# Reading a minibinder interface on ribosomal protein bL12

The target is a large ribosomal subunit protein bL12 C-terminal domain-containing protein from Streptomyces, possibly just one domain of it.

Target sequence: MLQAICGLTEGSDTVSESFLLVCDDLPHTVVLTDAGPRAIEIVKLLHRRTGQSLWRCKSLISHLPATILENVPEEVATAMVAELHEAGADAHAEANQ

Starting design, an 87-residue minibinder: SNHMKKMAKNVKKLAKKKLGKFGSKPAEDYILFTTDAADAVVAGESKKNAKNFLKDIHKELEKKASKEVNKTFKEVFKAFVKFLKNN

Predicted starting complex, target first:
Amino acid sequence: MLQAICGLTEGSDTVSESFLLVCDDLPHTVVLTDAGPRAIEIVKLLHRRTGQSLWRCKSLISHLPATILENVPEEVATAMVAELHEAGADAHAEANQ
Amino acid sequence: SNHMKKMAKNVKKLAKKKLGKFGSKPAEDYILFTTDAADAVVAGESKKNAKNFLKDIHKELEKKASKEVNKTFKEVFKAFVKFLKNN
């Protein structure tokens, strides 16, 4: 719906809303708000996903809320939030405007 | 710098040798975090904060580890503290 208005798309598949869905990929930010009861698993997960040292990841979860990922595709942000939730943490993704 | 890097390498080797034989998740995690802490000190991070970091990890992992593994955690932690004192 909003995508149709701001899409201003055209092209041969003009009336197809599938193009708008593909192009509606704003960068996203993931914020961790609570590490939960399995802090070691969260630190290891952050290390795998962000490439930051385990030391820095541990420091990061000691100063929540904290930005974990920034300027990533929506599917990356959504997957990260899902992994954090599955590990018992609280997190969310925000679309950057 | 070369002396610190050598001593850090020795502490990491000790952790792998002593804990690697158990094959358990807590033992493997302890190796991983000890290695990272040693590397952080070599990179110039605070020795006090590195000690506290590994101490916090030790406290969490001991809840999941067997008595024999925990005894080995203490040995490795002592070696890590010695590394900090000598550098």

All structures and binding effects described here are computed predictions, not measurements.

The binder lays helices 2 and 3 across a mostly helical patch. From helix 2, F33 sits among target I40, V43, K44 and L54, D36 hydrogen-bonds to the backbone of target L54 and W55, and D29 pairs with target K44. From helix 3, F53 rests on target L54, W55 and K58, I57 and E60 touch target I40, and D56 pairs with target K58. In the connecting loop, binder E45 forms a salt bridge with target R56.

Each design edits the template, meaning the best binder so far, and is compared with it.

## 1. L61F

With L61F, the design is predicted to bind more weakly. On helix 3, leucine only grazes target I40, whereas phenylalanine packs against it. However, binder A40 leaves target W55 and binder D56 loses its salt bridge, suggesting that the ring fits at a cost elsewhere.

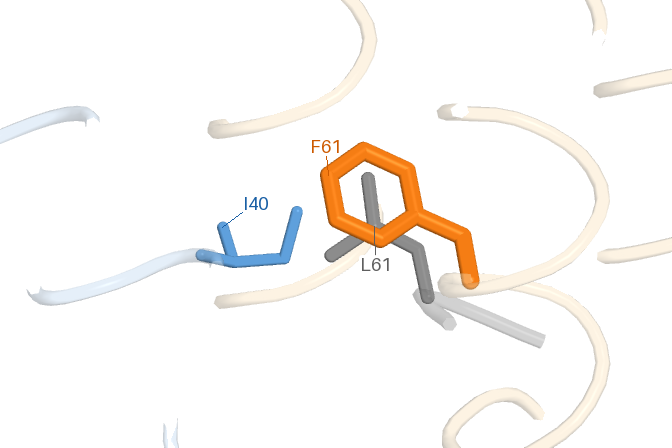
L61F beside target I40, with the old side chain gray, the new one orange and target residues blue. In every panel, a dashed line is a polar contact in that particular model; the description keeps to bonds found in a majority of the models.

## 2. D36M

D36M gives a far poorer predicted binder. The helix 2 aspartate hydrogen-bonds to the backbone of target L54 and W55, and with methionine the binder cannot be placed reliably. A thioether is probably a poor substitute for that carboxylate.

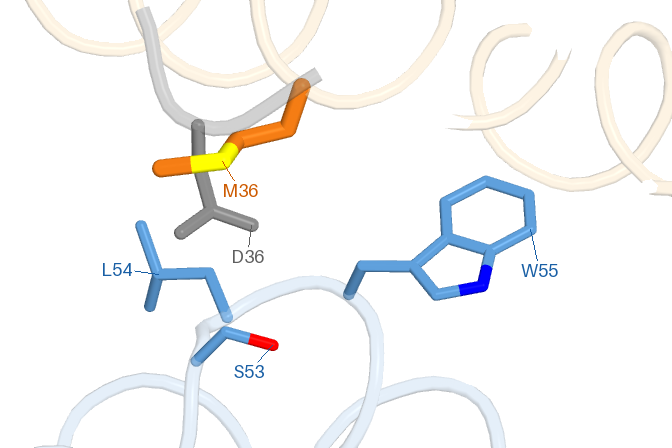
D36M with target S53, L54 and W55.

## 3. A40K

A40K leaves predicted binding about the same, so the template stays. Like alanine, this helix 2 lysine touches target W55. Binder A50 and L61 gain contacts, but binder D36 loses its packing on target S53 and its bond to target L54, and these changes may cancel.

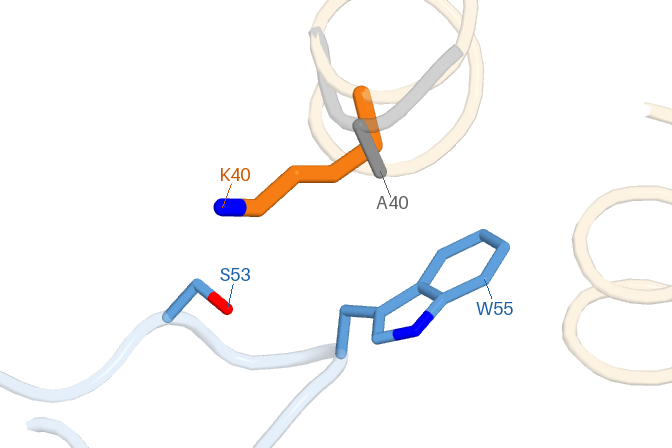
A40K near target S53 and W55.

## 4. F53I

The F53I design is predicted to bind more weakly. On helix 3, isoleucine keeps target W55 and K58 and adds S59, but no longer reaches target L54. Although binder L61 also gains a contact, the broad ring seems the better cover for this surface.

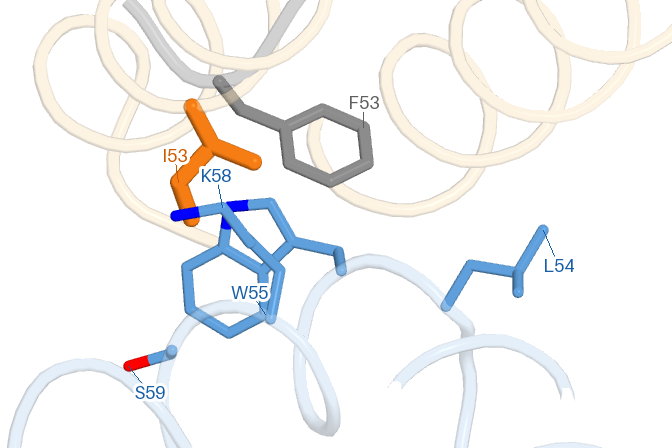
F53I among target L54, W55, K58 and S59.

## 5. F53A

F53A also makes a poorer predicted binder. Alanine merely brushes target W55 and K58, and binder D29 stops packing against target K44. Both replacements give up target L54, which suggests that phenylalanine's reach matters.

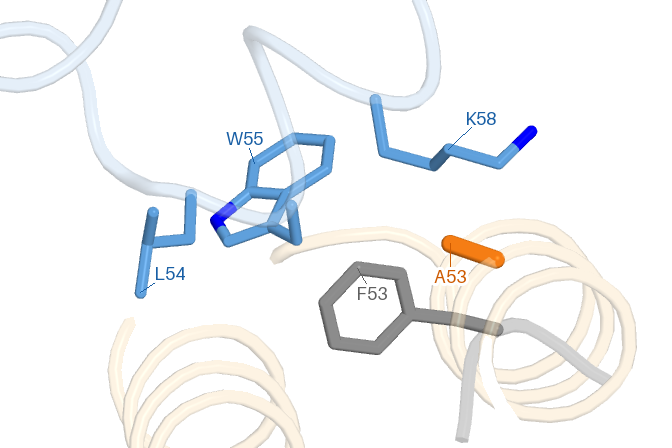
F53A with target L54, W55 and K58.

## 6. E60L

With E60L, the design is predicted to bind more tightly and becomes the template. Both side chains contact target I40 from helix 3, but leucine presumably gives it a nonpolar partner without burying a charge. The gain comes despite binder D36 losing contact with target S53.

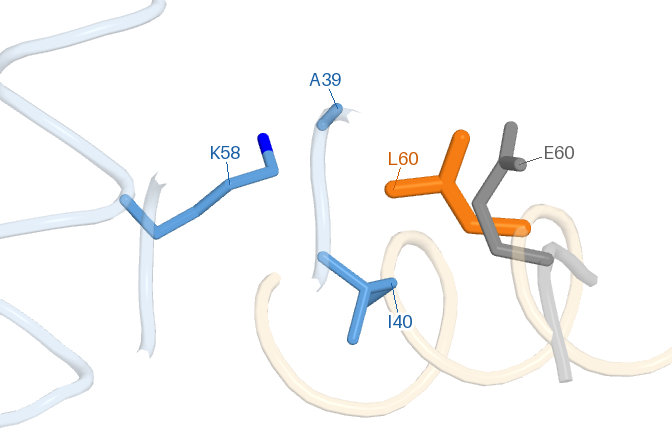
E60L near target A39, I40 and K58.

## 7. I57H

I57H yields a much poorer predicted binder. Isoleucine on helix 3 lies against target I40 and K58, while the histidine design has no dependable placement. A polar ring probably suits this hydrophobic contact badly.

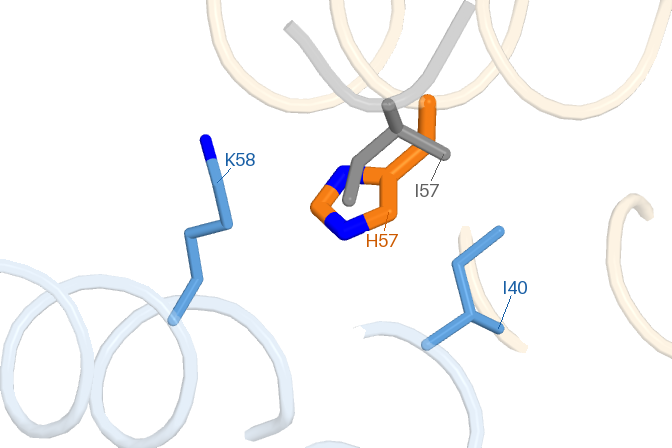
I57H beside target I40 and K58.

## 8. D36L

The D36L design is predicted to bind more weakly. Leucine still touches target L54, but its side chain cannot bond to the target backbone. Binder L32 and F33 lose some packing too, although binder L60 gains target A39. As with methionine, the missing hydrogen bonds are the likely cause.

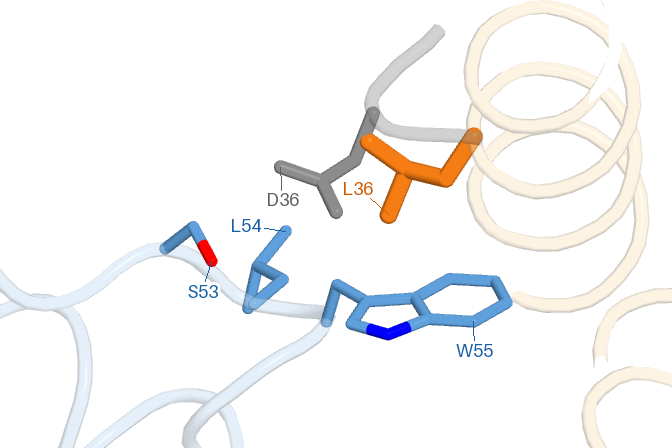
D36L with target S53, L54 and W55.

## 9. D29W

D29W produces a design predicted to bind far more weakly. The helix 2 aspartate pairs with target K44 despite the like charge of target E41 nearby. With tryptophan, no convincing complex emerges, so lost charge, added bulk or both could be responsible.

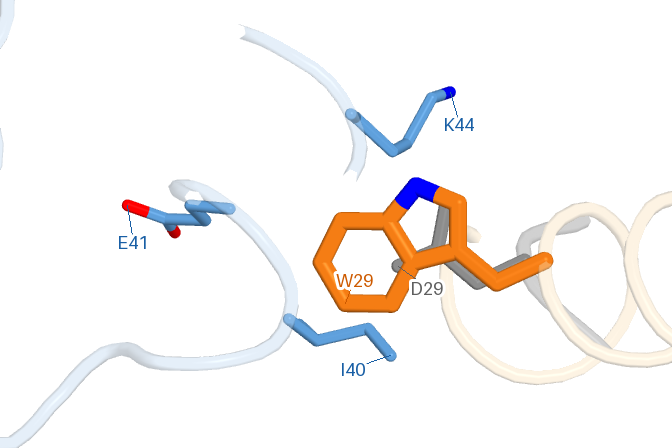
D29W near target I40, E41 and K44.

## 10. A40Q

A40Q gives a better predicted binder and joins E60L in the template. Glutamine keeps the contact with target W55 and extends to target S53. That added reach may explain the gain, since the earlier lysine touches only the tryptophan.

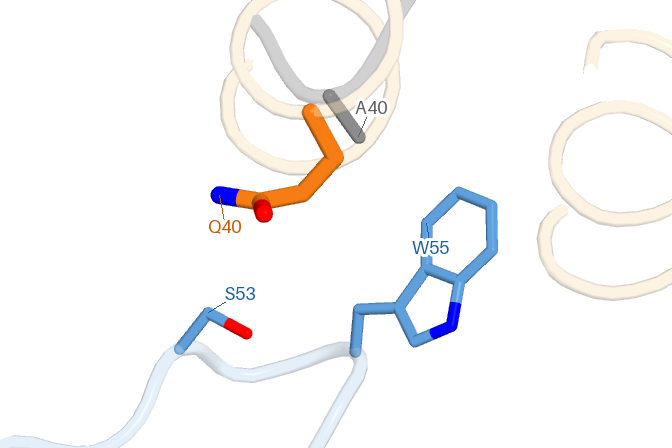
A40Q beside target S53 and W55.

## 11. F33H

With F33H, the design is predicted to bind much more weakly. Histidine on helix 2 retains target I40 and L54 but gives up target V43 and K44, and binder E45 loses its salt bridge. This largely nonpolar site appears to favor the larger, more hydrophobic ring.

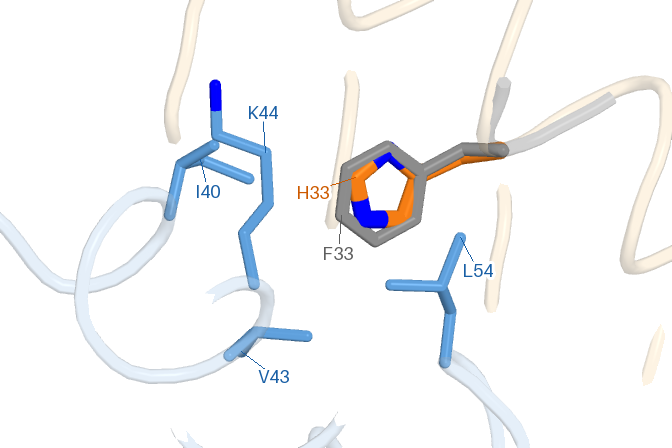
F33H among target I40, V43, K44 and L54.

## 12. D56E

Predicted binding is essentially unchanged by D56E, and the edit is not kept. Either acid on helix 3 forms the salt bridge with target K58, whose flexible side chain can presumably accommodate the extra methylene.

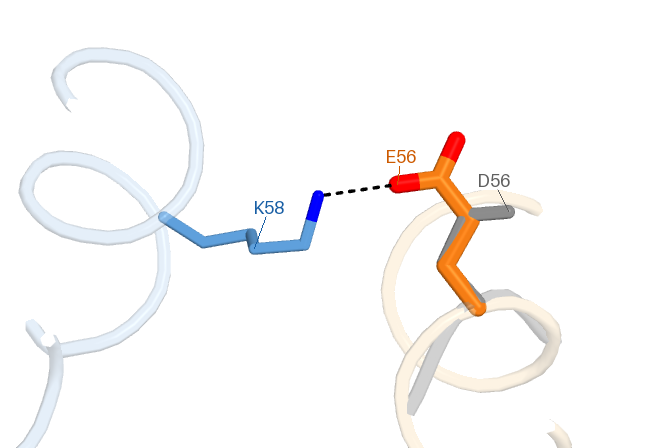
D56E beside target K58.

## 13. Q40R

Q40R makes a poorer predicted binder. Arginine stays on target W55 but loses target S53, and binder D36 no longer bonds to the backbone of target L54. Lysine costs that same bond, so long cationic side chains here may disturb the neighboring aspartate and forgo glutamine's advantage over alanine.

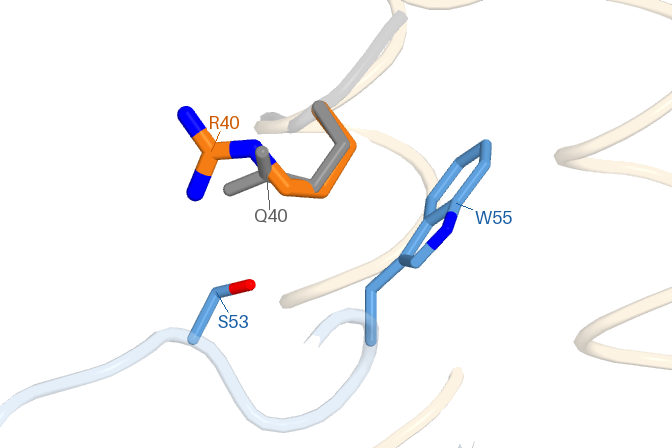
Q40R with target S53 and W55.

## 14. A50M

The A50M design is predicted to bind more tightly and becomes the template. Alanine on helix 3 already touches target W55, and methionine plausibly covers the indole more fully. Binder I57 loses its contact with target K58, apparently an affordable trade.

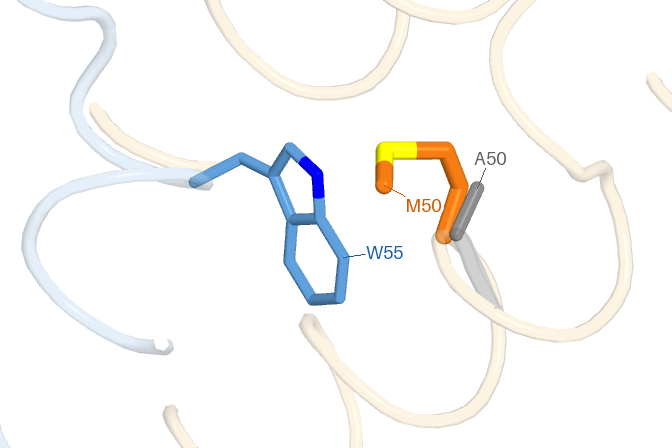
A50M beside target W55.

## 15. D39E

D39E makes little difference to predicted binding and is left out. Neither acid at this helix 2 position holds a lasting contact with the target, which fits the outcome.

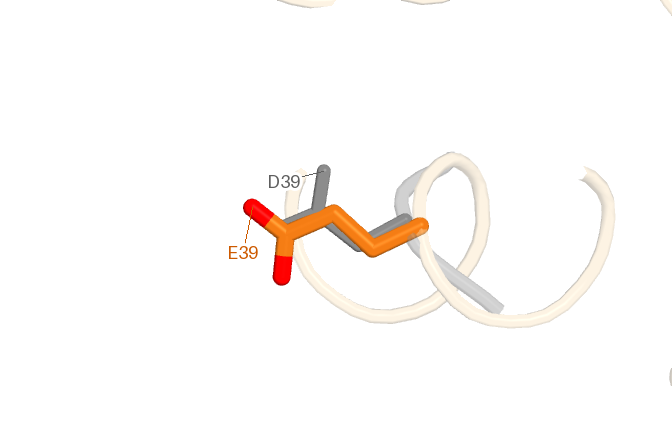
D39E, with no target residue close enough to be drawn.

## 16. L61F

On the current template, L61F again gives a poorer predicted binder. Leucine now packs against target I40, as does phenylalanine, but with the ring present binder I57 loses target I40 and binder L60 loses target A39. The extra bulk probably displaces its neighbors.

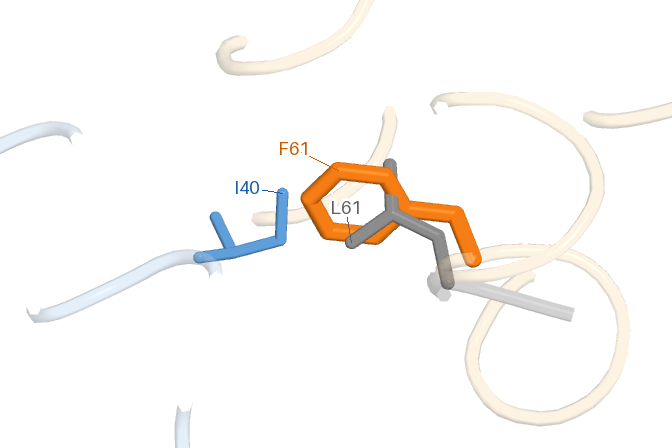
L61F next to target I40.

## 17. L32M

With L32M, the design is predicted to bind about as tightly as the template, which keeps leucine. Both side chains lie against target K44 and L54 from helix 2. Binder E45 loses its salt bridge with target R56, and the contacts do not explain why that has so little effect.

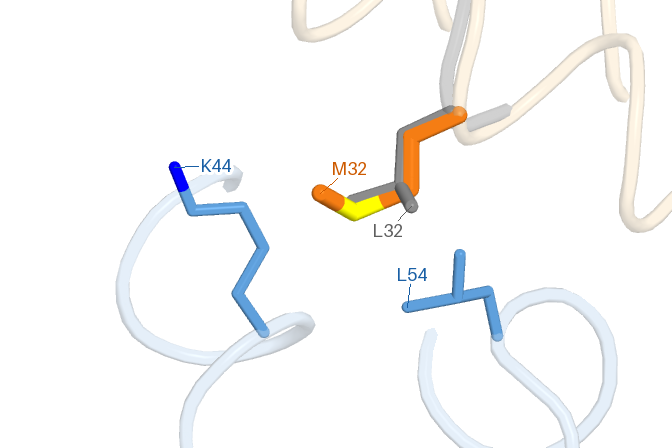
L32M with target K44 and L54.

## The final design and what the target favors

The best design is A40Q/A50M/E60L, a far better predicted binder than the start, with a confidently modelled interface.

Final sequence: SNHMKKMAKNVKKLAKKKLGKFGSKPAEDYILFTTDAADQVVAGESKKNMKNFLKDIHKLLEKKASKEVNKTFKEVFKAFVKFLKNN

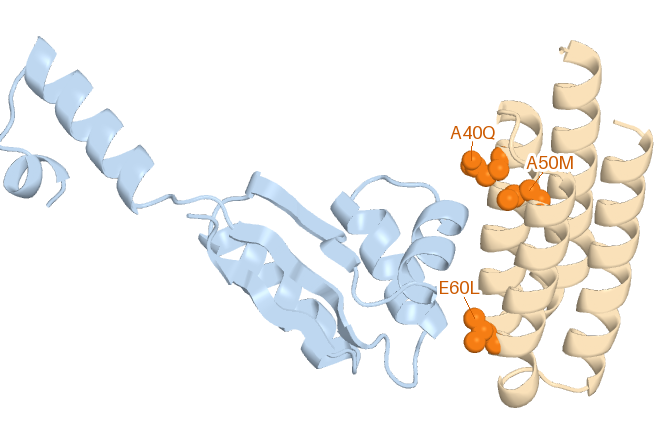
The whole final complex, with the target pale blue, the binder pale orange and the A40Q/A50M/E60L side chains as orange spheres.

The predictions favor a hydrophobic center flanked by acidic anchors. On the binder, that means phenylalanine at 33 against target I40, V43, K44 and L54, phenylalanine at 53 across target L54, W55 and K58, and isoleucine at 57 on target I40. The anchors are binder D36, bonded to the target backbone, and binder D29, paired with target K44.

Around this center, they favor leucine at binder position 60 beside target A39 and I40, with methionine at 50 and neutral glutamine at 40 against target W55. The glutamine's contact with target S53 is absent from the final model, so the reason for its benefit remains uncertain. Conservative edits at binder positions 32, 39 and 56 are tolerated.

The predictions argue against histidine at binder positions 33 and 57, hydrophobic replacements for the acids at 29 and 36, smaller side chains at 53, arginine at 40 and phenylalanine at 61.